Side-chain edits in a minibinder against Lacticaseibacillus ATP synthase subunit delta

This site on Lacticaseibacillus ATP synthase subunit delta posed a mixed chemical problem. Nonpolar side chains on neighboring helices lay among acidic residues and exposed loop backbone, so a binder had to cover a greasy surface while accommodating polar groups that are costly to strip of water.

Target sequence: MALTNAIVAPRYGAALFELTAADGTTQEVQTELHALDQVFNENPGLMDALIGPELKLNVKQDIVGELTTGALPVVARLVQMAFNYGRIAALPAIVADFDERISADAGQITGTATTAVPLSAAQTERLAAAVAHRLGVAHAELNNVVDANVIGGVRVQAANYVIDGTVQHRIDQIRATLLTH

Starting binder, 92 residues: SSPEEKRLEKAIAKLKKILDKYIKILKKYEAKIAAVQKKIAEADGEDLEDLKAELAKIEAAYQAQKNKYWTVKSKLIANKWKLLQVKRRNAQ

The two are predicted to dock like this:
């Protein structure tokens, strides 16, 4: 289920971003998708009930109808399609992917730099600048996470981009060598 | 049905009436937005700044009402979800 959600979310997020960017509704749709997420956050177990066998189909359809009534057309269609195709559990991941695409379009990316030892502020800033340059965005902000089990160097995850290399003397080489793959 | 079921059913009915009122309010805002957007499209430039300011105010008010609508919708779904759980428990 989680792996299926990870595969489906980028497809739906990309389509959603393309549609809303074309008609200038990205921000309005984002706000409503966050409100939708909040419904599930406030109702623990509801998502599992919608995907599980315990509720009859007409009961699930009634709940989905309440979610979609009065919603923006693209949001209502997304929810209905996700339910019809058994992917309603992917909705949080779809919203997260959509959010990330909006952030990337605005020229800012956030990510994680995992290292065996803490990076200095200067090292983190230089690495963030290298990542931003490689991804073609104006700014990147990296959160350094220390994991003593990392074998040498740095692993960066920003958007859908991952590099794994050394941190000390090789930031430029990580930039040139690993970021192209 | 049990007293708990009846209490939840009454709450659900009340929340649905509130949602119906919000839908009417939202439709009125949508019509106001469309009307001002039409005036902007037809403007010769002199009133455009005033019309854009009017649109921004209406859109902010619309969004505030939409947020309240979603809050009530979340409560309705919570009560429906709770009612389903209670009915399942009472049936065995």
């Amino acid at each position: 289920m989680a792996l299926t959600n990870a595969i489906v979310a980028p497809r739906y997020g990309a389509a959603l971003f393309e549609l809303t960017a074309a008609d200038g509704t990205t921000q309005e749709v984002q706000t409503e998708l966050h409100a939708l997420d909040q419904v599930f956050n406030e109702n623990p177990g509801l998502m599992d009930a919608l995907i599980g066998p315990e509720l009859k189909l007409n009961v699930k359809q009634d709940i989905v109808g309440e979610l979609t009534t009065g919603a923006l057309p693209v949001v209502a269609r997304l929810v209905q399609m996700a339910f019809n195709y058994g992917r309603i559990a992917a909705l949080p991941a779809i919203v997260a992917d959509f959010d990330e695409r909006i952030s990337a379009d605005a020229g800012q990316i956030t990510g994680t730099a995992t290292t065996a030892v803490p990076l200095s502020a200067a090292q983190t800033e230089r690495l963030a600048a290298a990542v931003a340059h490689r991804l073609g965005v104006a700014h990147a902000e990296l959160n350094n996470v220390v994991d003593a089990n990392v074998i040498g160097g740095v692993r960066v995850q920003a958007a859908n981009y991952v590099i794994d290399g050394t941190v000390q003397h090789r930031i430029d080489q990580i930039r040139a060598t690993l970021l192209t793959h | 049905s049990s007293p708990e079921e009846k209490r939840l059913e009454k709450a659900i009915a009340k929340l649905k009436k509130i949602l119906d009122k919000y839908i009417k309010i939202l439709k009125k805002y949508e019509a106001k937005i469309a009307a001002v957007q039409k005036k902007i499209a037809e403007a010769d430039g002199e009133d455009l700044e005033d019309l854009k300011a009017e649109l921004a105010k209406i859109e902010a008010a619309y969004q505030a009402q939409k947020n309240k609508y979603w809050t009530v919708k979340s409560k309705l779904i919570a009560n429906k979800w709770k009612l389903l759980q209670v009915k399942r428990r009472n049936a065995q």

All structures and binding outcomes described here were computed, and none was measured.

In the starting model, the binder's second helix formed the interface. W70 lay against target A35, L36 and V39, I77 against target V39, E66 and L67, and W81 against target G45, L46 and A49. K66 paired with target E32, and K80 with target D62 and E66. Residues not marked as the target's belong to the binder, and edits were on its second helix unless stated otherwise. Each candidate was made from and compared with the reference, meaning the best design so far, and only improvements were carried forward.

(1) Q63N was expected to leave binding about as it was. Q63 had only grazed target T31, and the shorter asparagine found no lasting partner, so there was probably little to lose. A salt bridge appeared between K16, on the first helix, and target E66, without evident benefit.

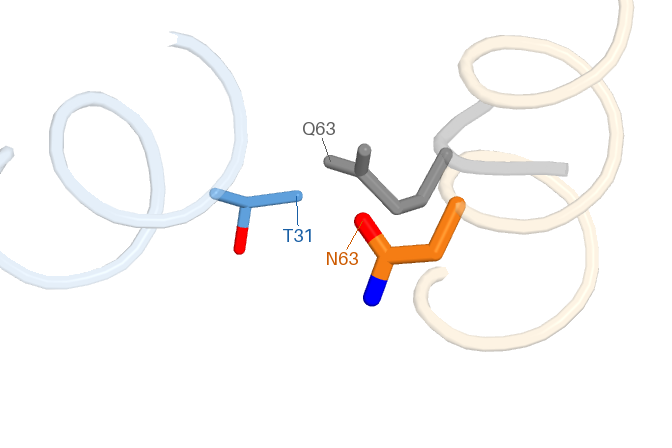
Q63N near target T31, with the old side chain in gray, the new one in orange and target residues in blue. The close-ups each come from a single predicted structure, whose polar contacts are dashed; the discussion ignores those that don't recur across predictions.

(2) For the S74L variant, predicted binding was far weaker than that of the reference. S74 had hydrogen-bonded to target E42, which leucine cannot do, and the added bulk may also have crowded this spot. The variant could not be placed reliably on the target, so its contacts remained unknown.

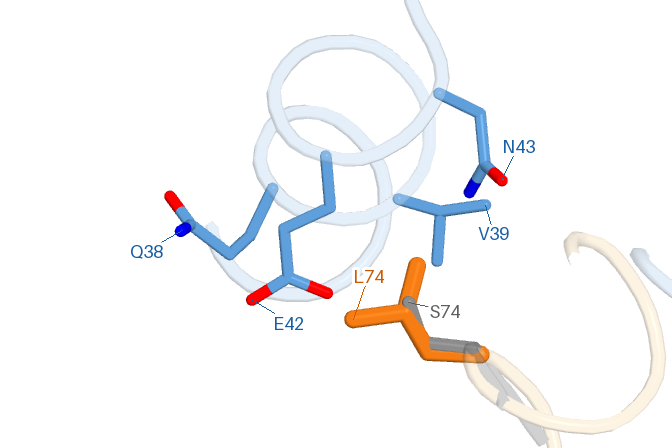
S74L laid onto the reference pose, with target Q38, V39, E42 and N43.

(3) For K73I, the computed verdict was neutral. Lysine had hydrogen-bonded to the backbone of target E66, L67 and T69, whereas isoleucine only brushed target V39, E66 and L67. Y69 moved its hydrogen bond from the backbone of target T69 to that of target G70, and K16 paired with target E66, possibly offsetting the losses.

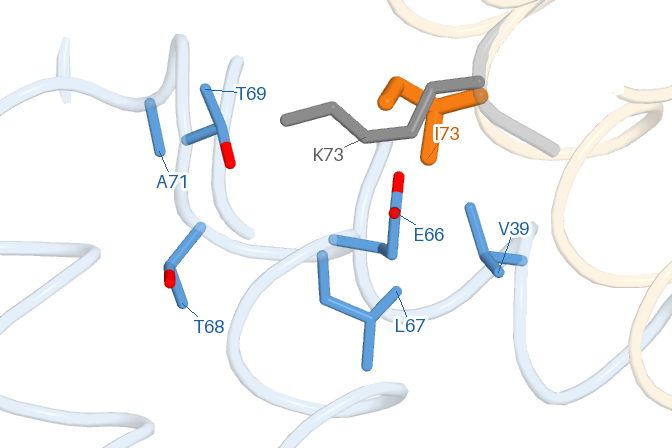
K73I with target V39, E66, L67 and T69.

(4) E59R was expected to improve binding. Glutamate had made no persistent contact, but arginine formed a salt bridge with target E28 and a hydrogen bond to the backbone of target G24. A long, positive side chain plausibly suited this acidic edge better than a negative one. This candidate became the reference.

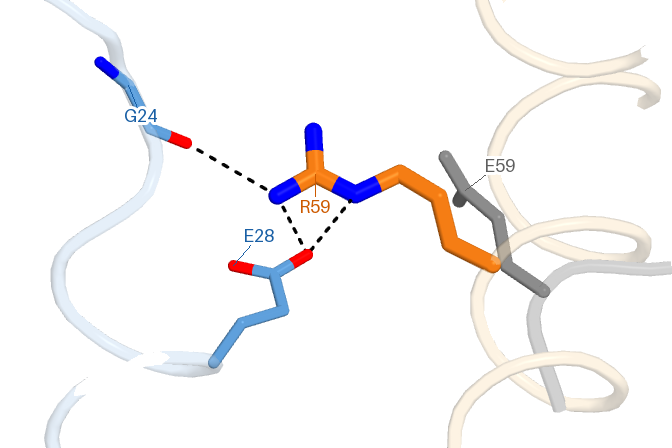
E59R with target G24 and E28.

(5) The Q63V/R88E variant had weaker modelled binding than the reference. Q63 had rested against target T31 and R88 had paired with target E54, and neither replacement kept a partner. Placing a negative charge near that glutamate was a plausible cost, although the two edits were not separated.

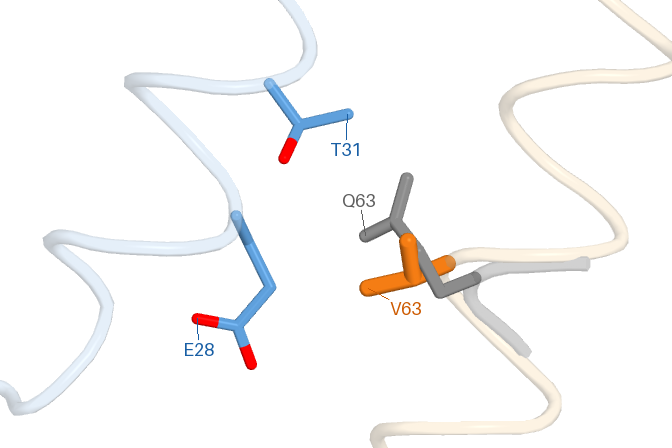
Q63V with target E28 and T31.

(6) The prediction for W70K/K80Y was strongly unfavorable. W70 had covered a nonpolar patch while hydrogen-bonding to target E32, and K80 had bridged target D62 and E66. Adding charge at the first position and removing it at the second could each have done harm, but no dependable model of the complex emerged to show how.

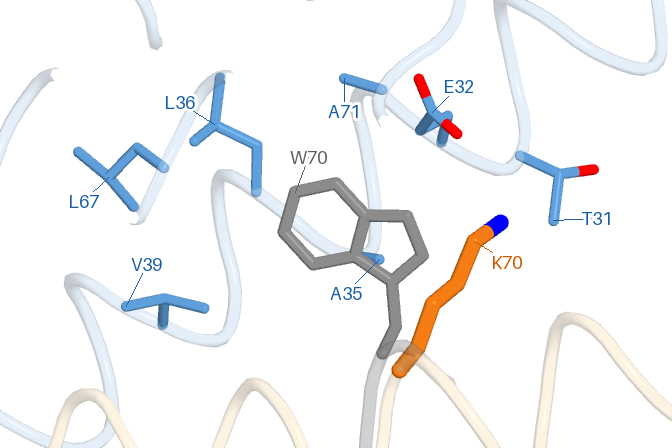
W70K laid onto the reference pose, with target E32, A35, L36 and V39.

(7) L19Q/Y69F was predicted to strengthen binding. On the first helix, Q19 hydrogen-bonded to target E66, where leucine had lacked a stable contact, and I23 settled against target G70. F69 kept the ring contact with target G70 but gave up tyrosine's hydrogen bond to the backbone of target T69. K66 and K73 each lost a backbone hydrogen bond too, so the gains apparently outweighed several losses. Both edits entered the reference, with the credit unassigned.

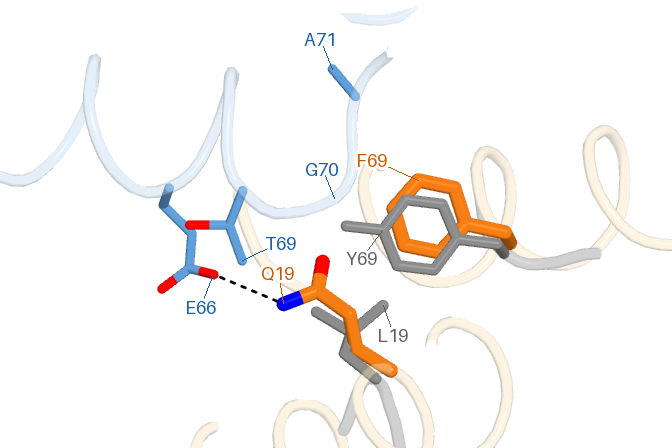
L19Q/Y69F with target E66, T69, G70 and A71.

(8) With W81F, computed binding was on par with that of the reference. Phenylalanine covered target G45, L46 and A49 as tryptophan had, suggesting that a smaller aromatic ring sufficed on this patch.

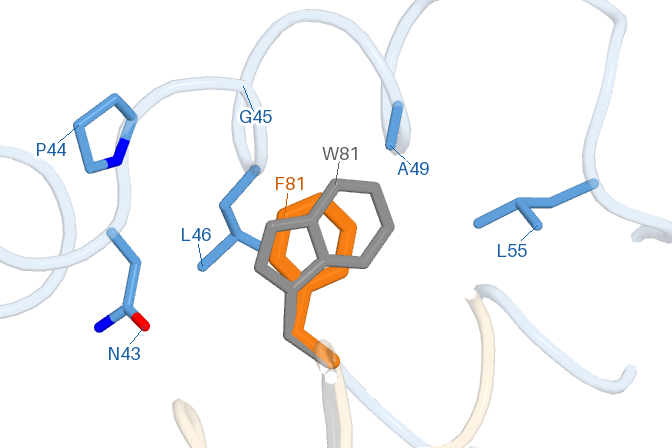
W81F with target G45, L46 and A49.

(9) For K66R, the predicted effect was favorable. Arginine preserved the salt bridge with target E32, hydrogen-bonded to the backbone of target G70 and lay against target L72. Its broad guanidinium group probably let it span helix and loop more effectively than lysine. The bond from R59 to the backbone of target G24 also reappeared. The edit was carried forward.

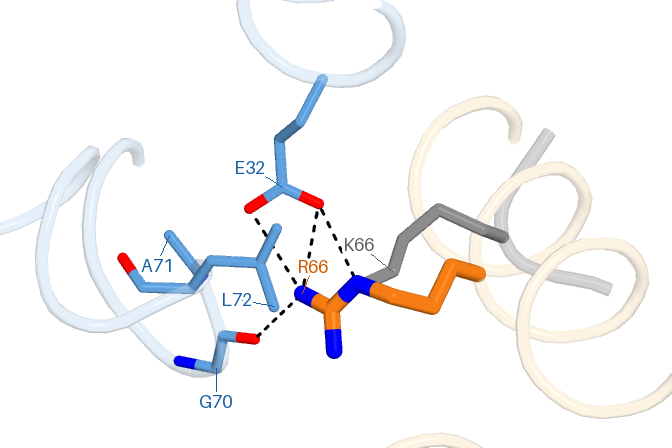
K66R with target E32, G70, A71 and L72.

(10) K80N was expected to make little difference to binding. Salt bridges with target D62 and E66 gave way to a hydrogen bond with the latter, while K16, Q19 and L76 lost their contacts with that glutamate. L84 gained packing against target L55, but the contacts did not fully explain the tolerance.

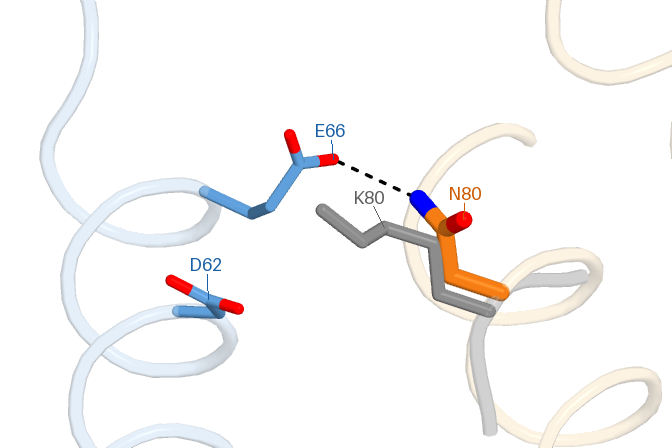
K80N with target D62 and E66.

(11) The Y62W variant roughly matched the reference in predicted binding. Tyrosine had only skimmed target L72, whereas tryptophan lay against both target E28 and L72. Why the added contact brought no advantage was unclear.

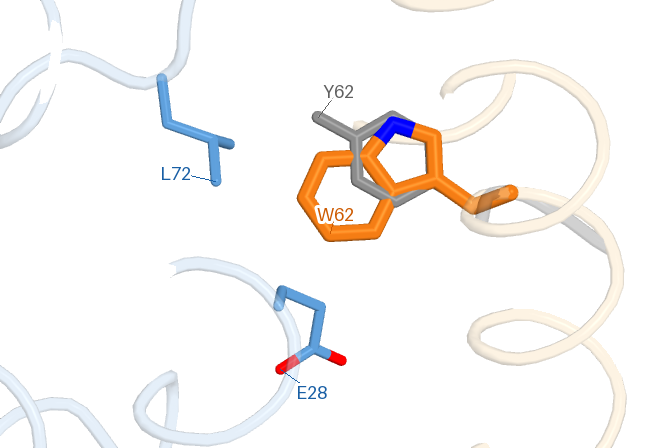
Y62W with target E28 and L72.

(12) The computed verdict on R66K/I77V was unfavorable. Lysine still paired with target E32 but lost target G70 and L72, and the shorter valine kept target V39 but lost target E66 and L67. W81 also lost contact with target N43 and P44. Undoing candidate 9 probably contributed, leaving the cost of valine itself uncertain.

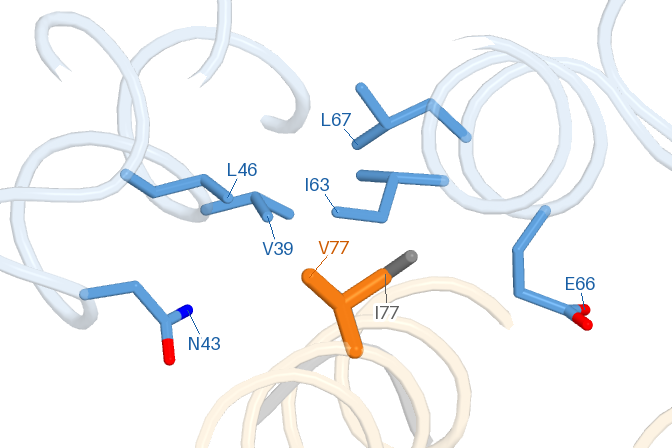
I77V with target V39, E66 and L67.

(13) F69W/K80T was expected to weaken binding greatly. The larger ring spread from target G70 onto target T69 and A71, while I23 lost its place against that loop. Threonine replaced none of K80's contacts with target D62 and E66, and K16 lost its salt bridge. Either crowding at the loop or abandoning the acidic pair, which N80 had still partly engaged, could have been responsible.

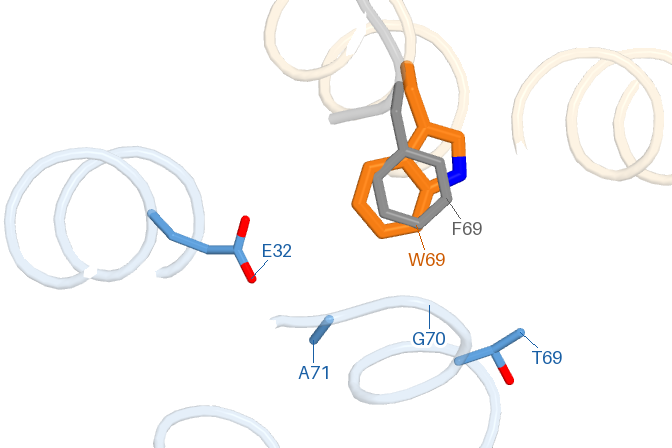
F69W with target E32, T69, G70 and A71.

(14) For R66K/W81Y, modelled binding fell below that of the reference. Lysine again kept only the pairing with target E32. Tyrosine still covered target G45, L46 and A49, but lost target N43 and hydrogen-bonded to the backbone of target G45 instead of target P44. Since phenylalanine had been tolerated here, the loss of R66 was the likelier cause.

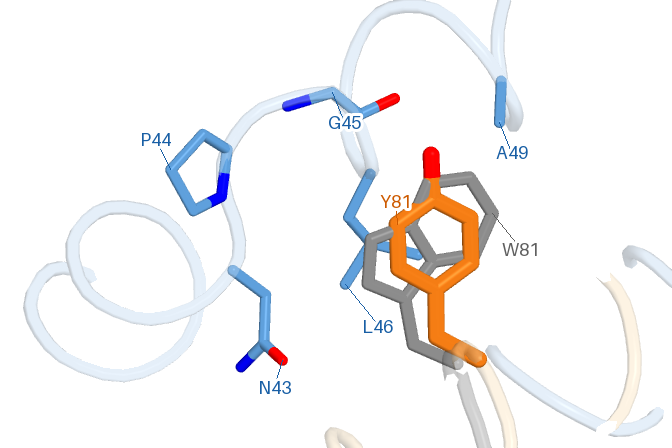
W81Y with target N43, P44, G45, L46 and A49.

(15) The prediction for Q19L/R88K was neutral. Lysine preserved arginine's salt bridge with target E54, while leucine gave up the hydrogen bond to target E66 and I23 left target G70. This hinted that Q19 was dispensable, although compensation by K88 could not be excluded.

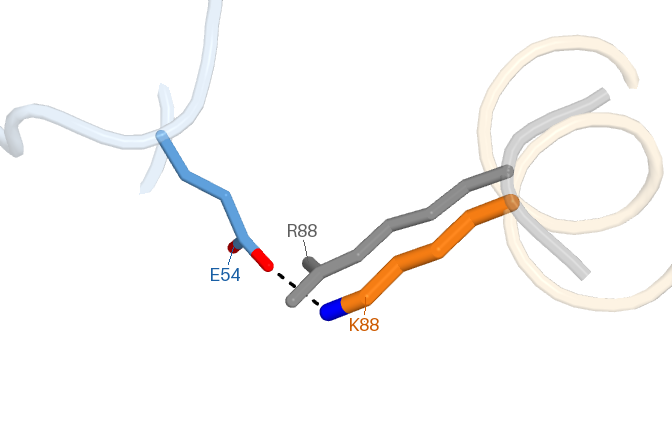
R88K with target E54.

(16) N67Q/W70D was predicted to weaken binding. Both amides at binder position 67 merely grazed target T31. Aspartate kept contact with target A35 but lost tryptophan's coverage of target L36 and V39, and set a negative charge beside target E32. That made W70D the more plausible cause, though it was not tested alone.

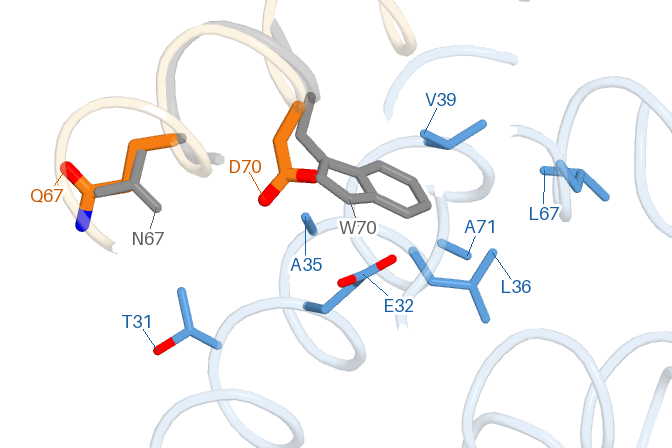
N67Q/W70D with target T31, E32, A35, L36 and V39.

(17) With R88F, expected binding was comparable to that of the reference. The salt bridge with target E54 was exchanged for packing against target L55, suggesting that a nonpolar contact could substitute for the charge pair. The reference was retained.

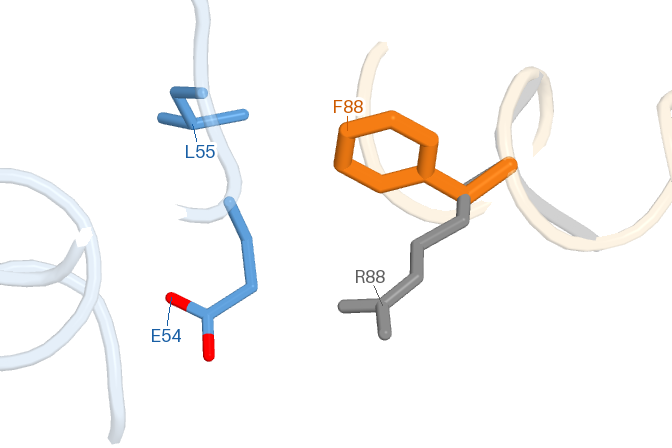
R88F with target E54 and L55.

The best design overall was candidate 9, which carried L19Q/E59R/K66R/Y69F. Its predicted binding was far stronger than that of the starting binder, and its interface was modelled with confidence.

Final sequence: SSPEEKRLEKAIAKLKKIQDKYIKILKKYEAKIAAVQKKIAEADGEDLEDLKAELAKIRAAYQAQRNKFWTVKSKLIANKWKLLQVKRRNAQ

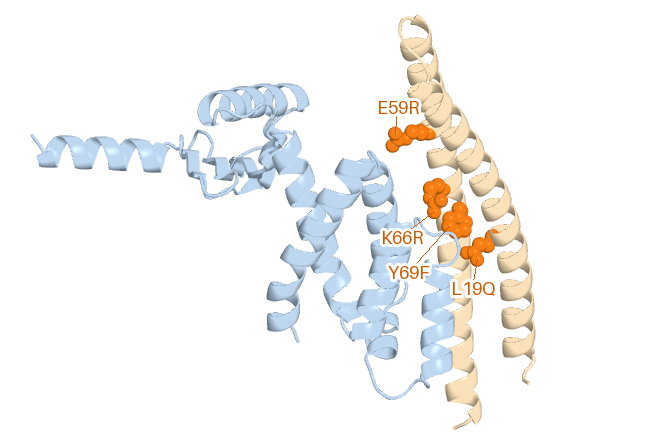
The final complex, with the target in pale blue, the binder in pale orange and side chains that differ from the start as orange spheres.

Overall, the predictions favored a nonpolar binder core flanked by side chains matched to the target's acids. W70, I77, an aromatic ring at position 81 and L84 covered the nonpolar surface, with the small, polar S74 bonding to target E42. The clearest gains came from arginines at binder positions 59 and 66, each engaging a target glutamate and nearby backbone. Q19 and F69 were favored as a pair.

Other binder positions allowed more freedom: 62 accepted tryptophan, 63 asparagine, 73 isoleucine, 80 an asparagine that still reached target E66, and 88 lysine or phenylalanine. The predictions disfavored leucine at 74 and a return to lysine at 66. Less directly, because the edits came in pairs, they argued against charge at 70, glutamate at 88, a shorter side chain at 77, and tryptophan at 69 combined with threonine at 80.